Redesigning a minibinder for a DUF4325 domain-containing protein

The target is a DUF4325 domain-containing protein from Candidatus Altarchaeales.

Target sequence: MKEINVSIFQILKRDIGGYRHEIQYIRNTIEEKMQSAKENVKVINVDFKEITLVTHSFADEIFSVKEGFEKQNKKVEFINMNDDVRKMIEIIHRRRPYILKNREEAISKHTYPDADKIIRVVAN

Starting binder: MTKDEIWEKNYEKNRPYLESFERFYDRVMDTYFKKKKDPELEEKFQDEFAKQYKKQIKILKDIDGDVKETYEKGIKALLKVLQ

Computed backbone of the complex, before any changes:
Amino acid sequence: MKEINVSIFQILKRDIGGYRHEIQYIRNTIEEKMQSAKENVKVINVDFKEITLVTHSFADEIFSVKEGFEKQNKKVEFINMNDDVRKMIEIIHRRRPYILKNREEAISKHTYPDADKIIRVVAN
Amino acid sequence: MTKDEIWEKNYEKNRPYLESFERFYDRVMDTYFKKKKDPELEEKFQDEFAKQYKKQIKILKDIDGDVKETYEKGIKALLKVLQ
């Protein structure tokens, strides 16, 4: 059985997973490693070594990555999580039904009144 | 209460502040820095976000942790980086 390891720290170069769009770099790295493998990959290890904290949104997006590859019959494992990362991952896992529902509603109502005011106040 | 129970209670109480802080960060990264190509300022902004978010998460470990004041100071700190 072929497996690959993907280091979040080596991709991000930071000890905190904090920017939602950085998840796309992780997806891309997984896909590249799978394509470079000489055998069919069955196990994807997502390695949190050196990651001290993840944000709520990063944890949500990494679960989307996990679920997406599991639909392709891959086993995705989160390894080397410290206690803080594990706690965030666990609570996001329990909240996934509500998170998915709220994400769809937030996308359809993409107005951020307070954020818009803050961005306008941020003069160059 | 166990440490896990304290953390989870504080997380649920403070979640709107954590989510708001993350949305502000994402919005600045997606709009301001996507348009304005300034890698040094972007890195400084990301470093300040990490510093401020770690402070908020640390408060979740305290009995009756409340992140409101740290959230407000964090927004001001992020805005100050951009000035």

All structures and binding changes here are computed from modelled interfaces, not measured.

1. Is the binder predicted to bind better with serine in place of Trp7 and glycine in place of Ala50? Trp7, in helix 1, lies against the target's Lys87, Met88 and Ile91; Ala50, in helix 2, meets its Ile16. No, predicted binding is far worse, and the binder cannot be placed reliably. Both substitutions remove nonpolar surface, and glycine may also loosen the helix.

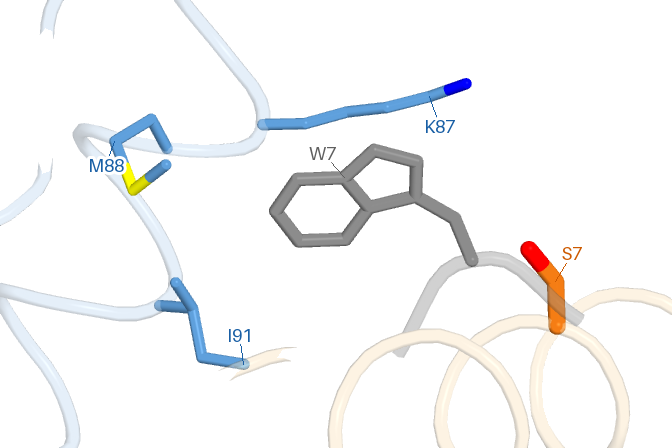
Serine (orange) in place of Trp7 (gray), overlaid on the earlier pose, with target Lys87, Met88 and Ile91 (blue). The close-ups each come from a single predicted structure, whose polar contacts are dashed; a bond that most other predictions lack is treated as absent in the text.

2. Is the interface damaged by tryptophan in place of Glu12, serine in place of Asp26 and arginine in place of Gln46? The old residues bond to the target's Arg95, Arg20 and Arg14, respectively. No, predicted binding improves, and all three carry forward. Trp12 covers target Ile91 and Arg95, Ser26 only grazes Tyr19, and Arg46 forms a salt bridge with target Glu22 despite neighbouring Arg14. Added burial or the new bridge could explain the gain.

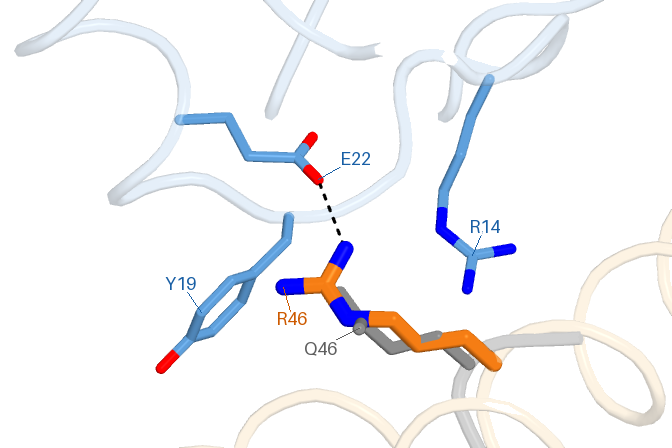
Arginine in place of Gln46, with target Arg14, Tyr19 and Glu22.

3. Do methionine in place of Arg27 and glutamate in place of Ile57 strengthen predicted binding? Arg27, in helix 1, pairs with target Asp116; Ile57, in helix 2, touches target Leu53. No, modelled binding weakens. Met27 keeps contact with target Ala115 and Ile119 but cannot form the salt bridge, while Glu57 puts a charge against leucine, a plausible cost.

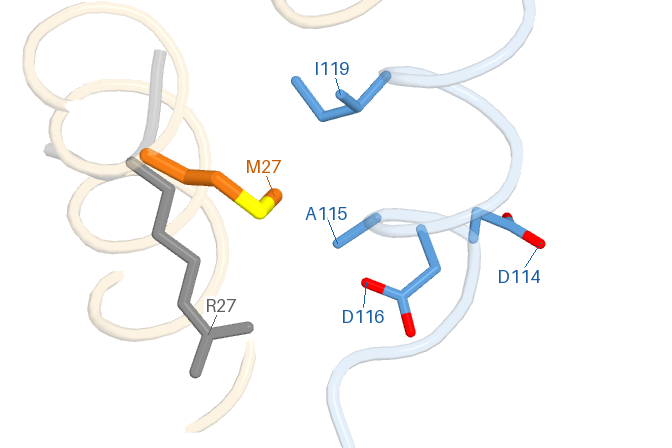
Methionine in place of Arg27, with target Ala115, Asp116 and Ile119.

4. Is computed affinity enhanced with tryptophan in place of Asp4 and asparagine in place of Glu22? In helix 1, Asp4 pairs with target Lys87, and Glu22 hydrogen-bonds to target Thr55, His56 and Ser57. No, predicted affinity is diminished. Trp4 lies against target Asp83, Asp84 and Lys87 without a salt bridge, and Asn22 reaches only Thr55. Lost polar bonds may be responsible.

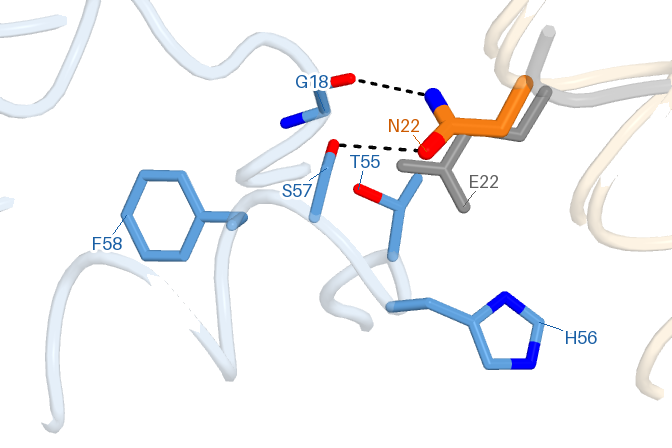
Asparagine in place of Glu22, with target Thr55, His56 and Ser57.

5. Is a design with valine in place of both Glu8 and Arg46 worth pursuing? Glu8, in helix 1, touches target Ile91 and pairs with Arg94; Arg46 pairs with target Glu22. No, it is predicted to bind far worse. The pose shifts, with Val8 against target Arg95 and Val46 against Arg14 and Ile16. Both salt bridges disappear, and valine's poor fit to helices may add to the loss.

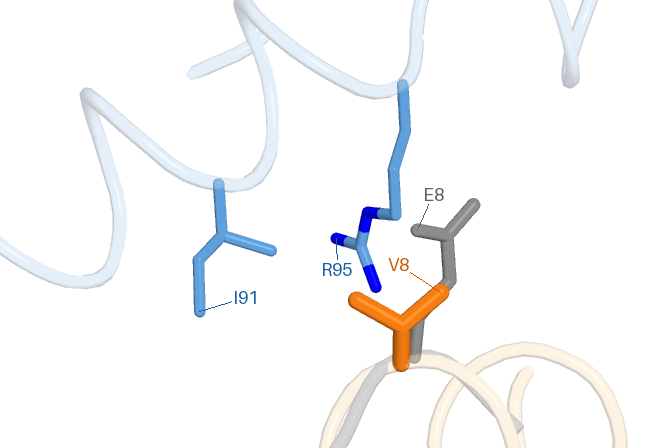
Valine in place of Glu8, with the old binder overlaid on the new pose, near target Ile91 and Arg95.

6. Would skipping aspartate in place of Tyr11 and glutamate in place of Ser26 mean missing a better predicted binder? In helix 1, Tyr11 contacts target His56, Met88 and Ile91, while Ser26 grazes target Tyr19. Yes, predicted binding improves, and both carry forward. Asp11 keeps a hydrogen bond to His56 and pairs with target Arg95. Glu26 hydrogen-bonds to target Ser57 and the backbone of Arg20. Acids probably suit these basic, polar surroundings.

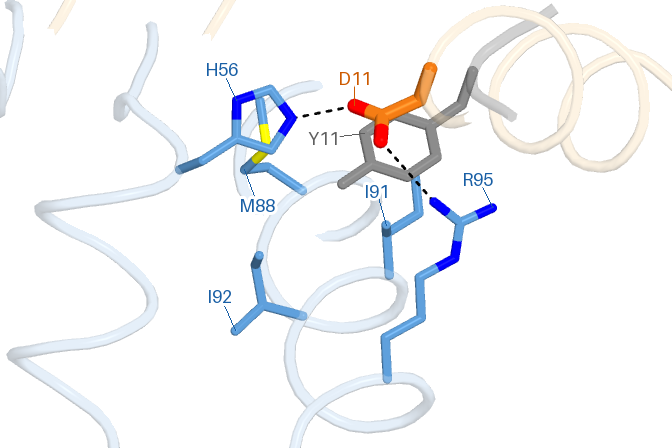
Aspartate in place of Tyr11, with target His56, Ile91 and Arg95.

7. Is the binder expected to bind better with glutamate in place of Phe24 and glutamine in place of both Arg46 and Ala50? Phe24 rests on target Ile118 and Ile119, Arg46 pairs with target Glu22, and Ala50 meets Ile16. No, predicted binding is about the same, so none is kept. Glu24 makes little contact and the salt bridge goes, but Gln50's hydrogen bonds to target Arg14 and Asp15 may compensate.

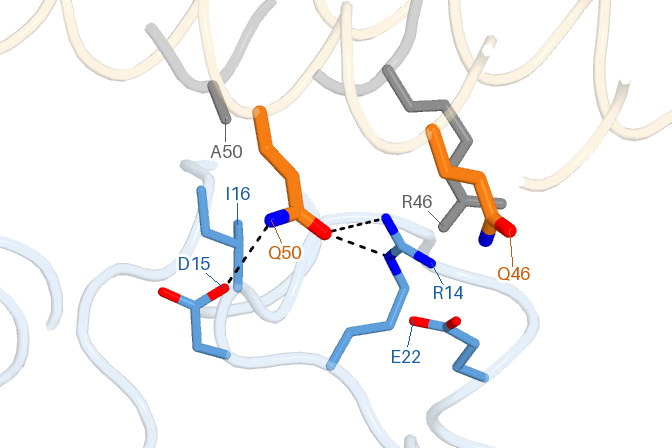
Glutamine in place of Arg46 and Ala50, with target Arg14, Asp15, Ile16 and Glu22.

8. Does tryptophan in place of both Glu8 and Arg15 damage the interface? In helix 1, Glu8 pairs with target Arg94 and Arg95, and Arg15 hydrogen-bonds to target His56. Yes, predicted binding suffers greatly. Trp8 finds no lasting partner, while Trp15 lies against target His56, Met88, Ile91 and Arg95. The added bulk apparently cannot replace the polar bonds.

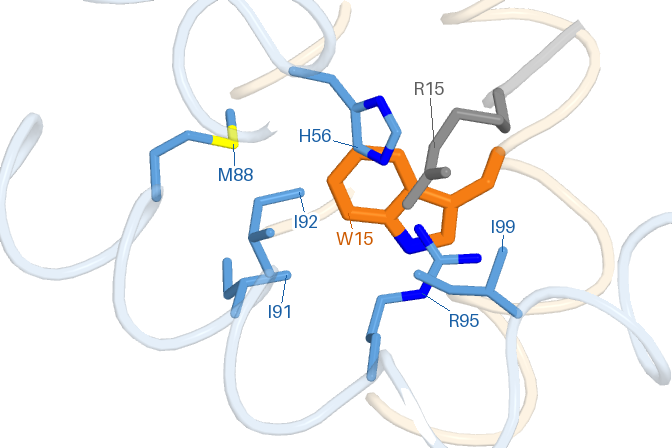
Tryptophan in place of Arg15, with target His56, Met88, Ile91 and Arg95.

9. Do glutamate in place of Trp12 and methionine in place of Tyr25 strengthen predicted binding? In helix 1, Trp12 touches target Arg95, and Tyr25 touches target Gly18. Yes, modelled binding strengthens, and both carry forward. Glu12, the original residue, makes no lasting contact, while Met25 reaches both Gly18 and Tyr19. It may fit this target loop better, or shedding the tryptophan may help.

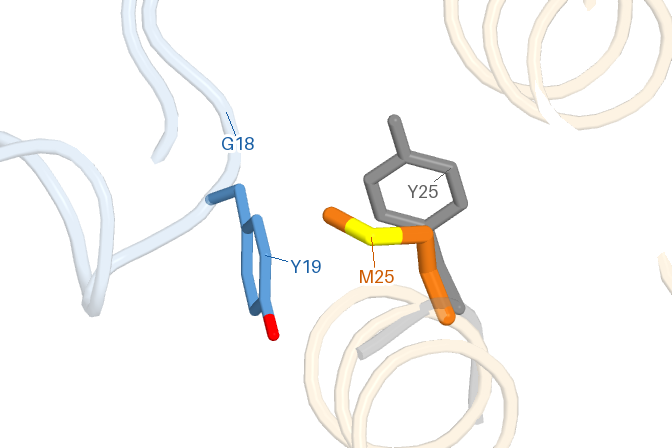
Methionine in place of Tyr25, with target Gly18 and Tyr19.

10. Does phenylalanine in place of both Trp7 and Met25 enhance computed affinity over the best design so far? Trp7 touches target Asp84, Lys87 and Ile91; Met25 touches Gly18 and Tyr19. No, predicted affinity is comparable, and neither is kept. The new rings retain all these contacts except Asp84, suggesting both sites accept another large hydrophobic residue.

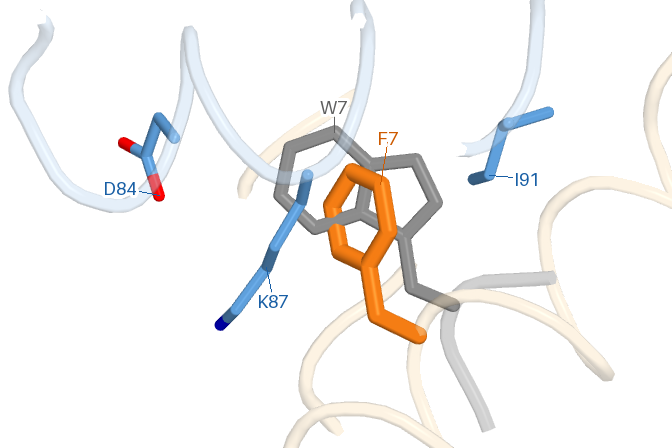
Phenylalanine in place of Trp7, with target Asp84, Lys87 and Ile91.

11. Are aspartate in place of Glu8, leucine in place of Arg27 and proline in place of Tyr53 worth pursuing? Glu8 and Arg27 pair with target Arg94 and Asp116; Tyr53 contacts target Leu53, Thr55 and His56. No, predicted binding is far worse. Asp8 still pairs with Arg94, but Leu27 only brushes target Ala115, and Pro53 retains just Thr55. Proline may also distort helix 2.

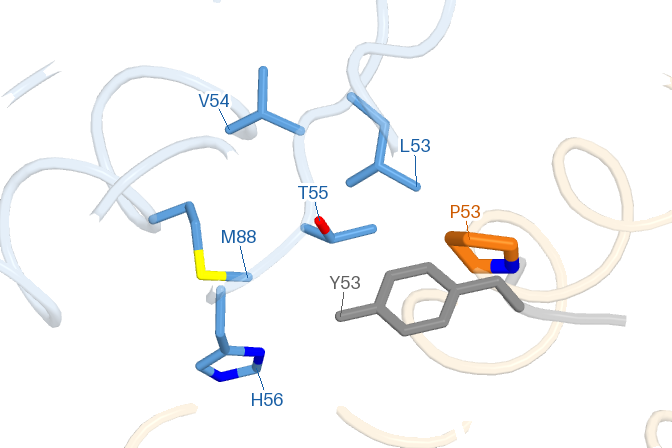
Proline in place of Tyr53, with target Leu53, Thr55 and His56.

12. Would skipping tyrosine in place of Arg23 and glutamine in place of Val28 mean missing a better predicted binder? Neither helix 1 residue consistently touches the target. No, predicted binding is about the same, and neither is kept. The replacements make no lasting contact either, which likely explains the indifference.

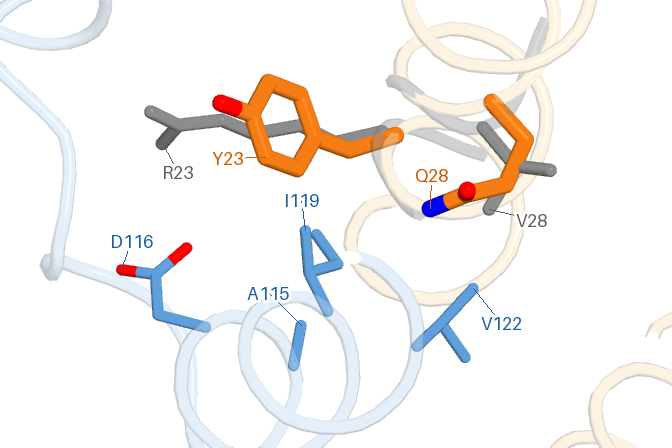
Tyrosine in place of Arg23 and glutamine in place of Val28, with target Asp116, Ile119 and Val122.

13. Is the binder predicted to bind better with arginine in place of Lys13, histidine in place of Glu19 and glutamate in place of Asp30? Along helix 1, Lys13 has no regular partner, Glu19 touches target His56, and Asp30 hydrogen-bonds to target Tyr19 and His21. No, predicted binding is about the same, and none is kept. Arg13 stays free, His19 meets target Tyr112, and Glu30 touches Tyr19 without the hydrogen bonds, which may therefore matter little.

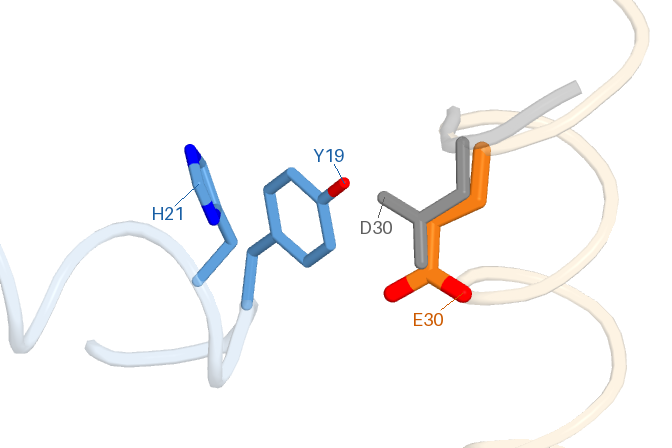
Glutamate in place of Asp30, with target Tyr19 and His21.

14. Do tyrosine in place of Trp7 and glutamate in place of Arg46 damage the interface? Trp7 touches target Asp84, Lys87 and Ile91; Arg46 pairs with target Glu22. Yes, predicted binding suffers. Tyr7 keeps Lys87 and Ile91, as phenylalanine did. Glu46 pairs with target Arg14 but sits near the target's Glu22, so repulsion could contribute, as could tyrosine's hydroxyl.

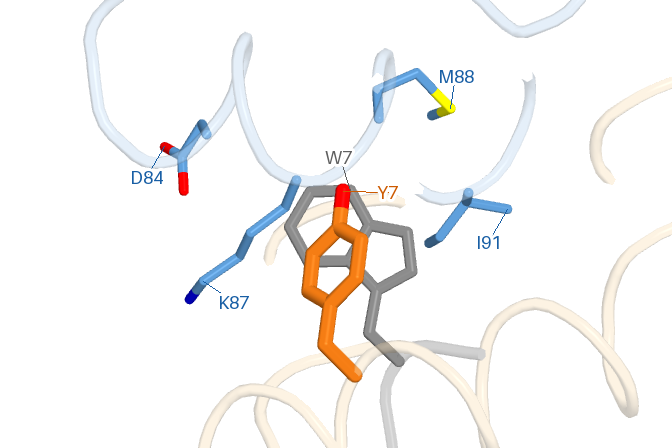
Tyrosine in place of Trp7, with target Asp84, Lys87 and Ile91.

15. Do glutamate in place of Asp11, serine in place of Glu22 and valine in place of Met29 strengthen predicted binding? Asp11 and Glu22 hydrogen-bond to target His56, Glu22 also to Ser57, and Met29 touches target Tyr19. No, modelled binding stays about the same, and none is kept. Glu11 retains its hydrogen bond and Val29 its contact. Ser22 touches only target Thr55, so the binder's Glu22 bonds appear dispensable here.

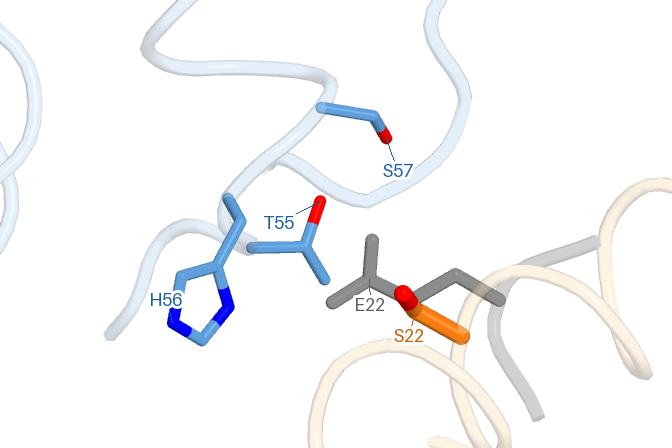
Serine in place of Glu22, with target Thr55, His56 and Ser57.

16. Is computed affinity enhanced with tyrosine in place of Asp11 and lysine in place of Asp47? Asp11 hydrogen-bonds to target His56; Asp47, in helix 2, pairs with target Arg14. No, predicted affinity is diminished. Tyr11 touches target Met88 and Ile91 but misses His56, and Lys47 has no lasting partner. Removing acids from beside target arginines is a likely cost.

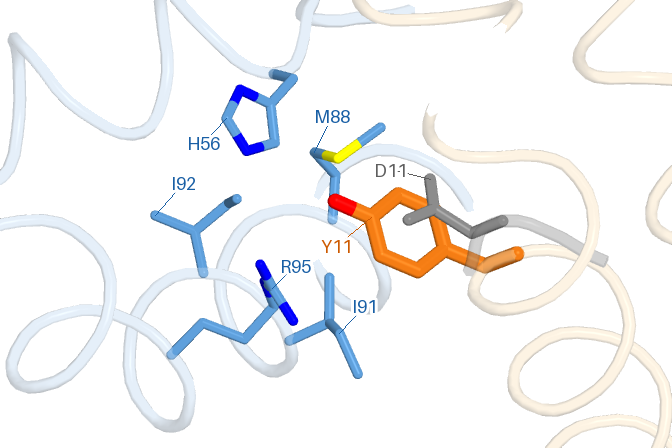
Tyrosine in place of Asp11, with target His56, Met88 and Ile91.

17. Are tyrosine in place of Glu22 and phenylalanine in place of Leu79 worth pursuing? Glu22 contacts target Thr55, His56 and Ser57; Leu79, in helix 3, touches target Val122. No, predicted binding is worse. Tyr22 meets the same residues, and Phe79 adds target Val121. The binder's Phe49 and Tyr53 lose contact with target Thr55 and Leu53, respectively, which hints at crowding.

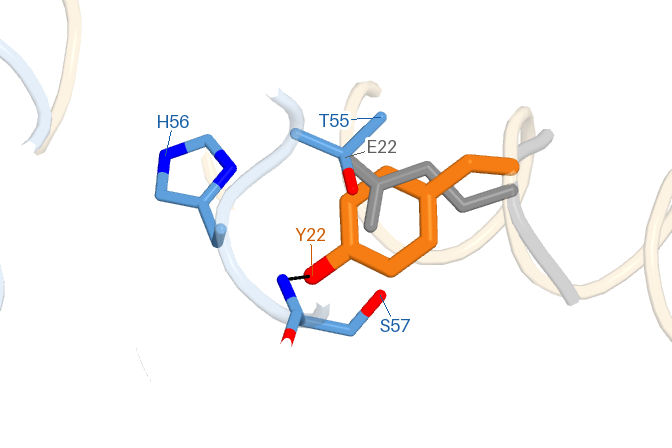
Tyrosine in place of Glu22, with target Thr55, His56 and Ser57.

18. Would skipping methionine in place of Leu18 and tyrosine in place of Phe49 mean missing a better predicted binder? Leu18, in helix 1, touches target His56; Phe49, in helix 2, touches target Thr55. No, predicted binding is about the same, and neither is kept. Both contacts survive, as suits such similar side chains, and Tyr49 also reaches target Gly18.

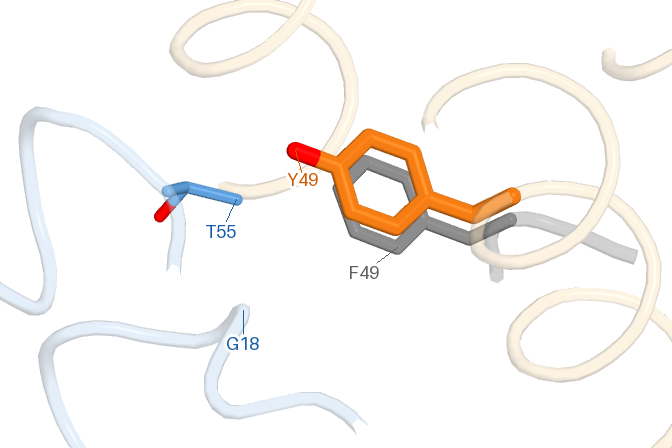
Tyrosine in place of Phe49, with target Gly18 and Thr55.

19. Is the binder expected to bind better with glutamine in place of Arg46 and arginine in place of Lys54? In helix 2, these pair with target Glu22 and Asp15, respectively. No, predicted binding is about the same, and neither is kept. Arg54 retains its salt bridge and hydrogen-bonds to target Thr52. Gln46 loses its bridge but also avoids repelling target Arg14, perhaps an even trade.

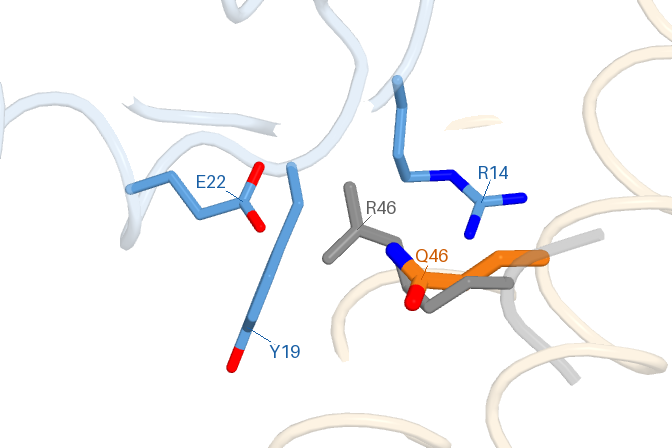
Glutamine in place of Arg46, with target Arg14, Tyr19 and Glu22.

Design 9 is the best overall. It differs from the start by Asp11, Met25, Glu26 and Arg46, has a confidently modelled interface, and is predicted to bind far better.

Final binder: MTKDEIWEKNDEKNRPYLESFERFMERVMDTYFKKKKDPELEEKFRDEFAKQYKKQIKILKDIDGDVKETYEKGIKALLKVLQ

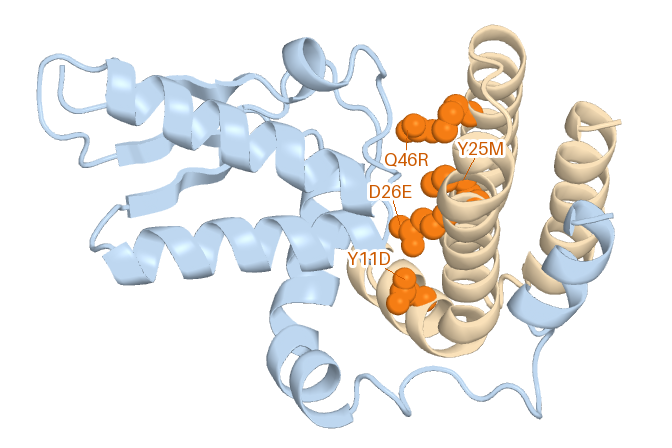
The final complex, with the target pale blue, the binder pale orange and the changed side chains as orange spheres.

What does this target want? Substitutions were always made together, so single-position preferences are inferences. Along helix 1, the predictions favor tryptophan or phenylalanine at 7 against target Lys87 and Ile91, with acids at 4, 8 and 11 facing target Lys87, Arg94 and His56. They favor methionine or phenylalanine at 25 against the target's Gly18 and Tyr19, and glutamate at 26 reaching its Ser57 and Arg20 backbone. Position 22 accepts glutamate or serine, and Arg27 complements target Asp116.

In helix 2, the predictions favor arginine or glutamine at 46, aspartate at 47 for target Arg14, aromatic rings at 49 and 53 against target Thr55, a basic residue at 54 for target Asp15, and isoleucine at 57 against target Leu53. They argue against glycine or proline in this helix, a small residue at 7, hydrophobic residues at 8, and bulky rings in place of the polar residues at 4, 15 and 22.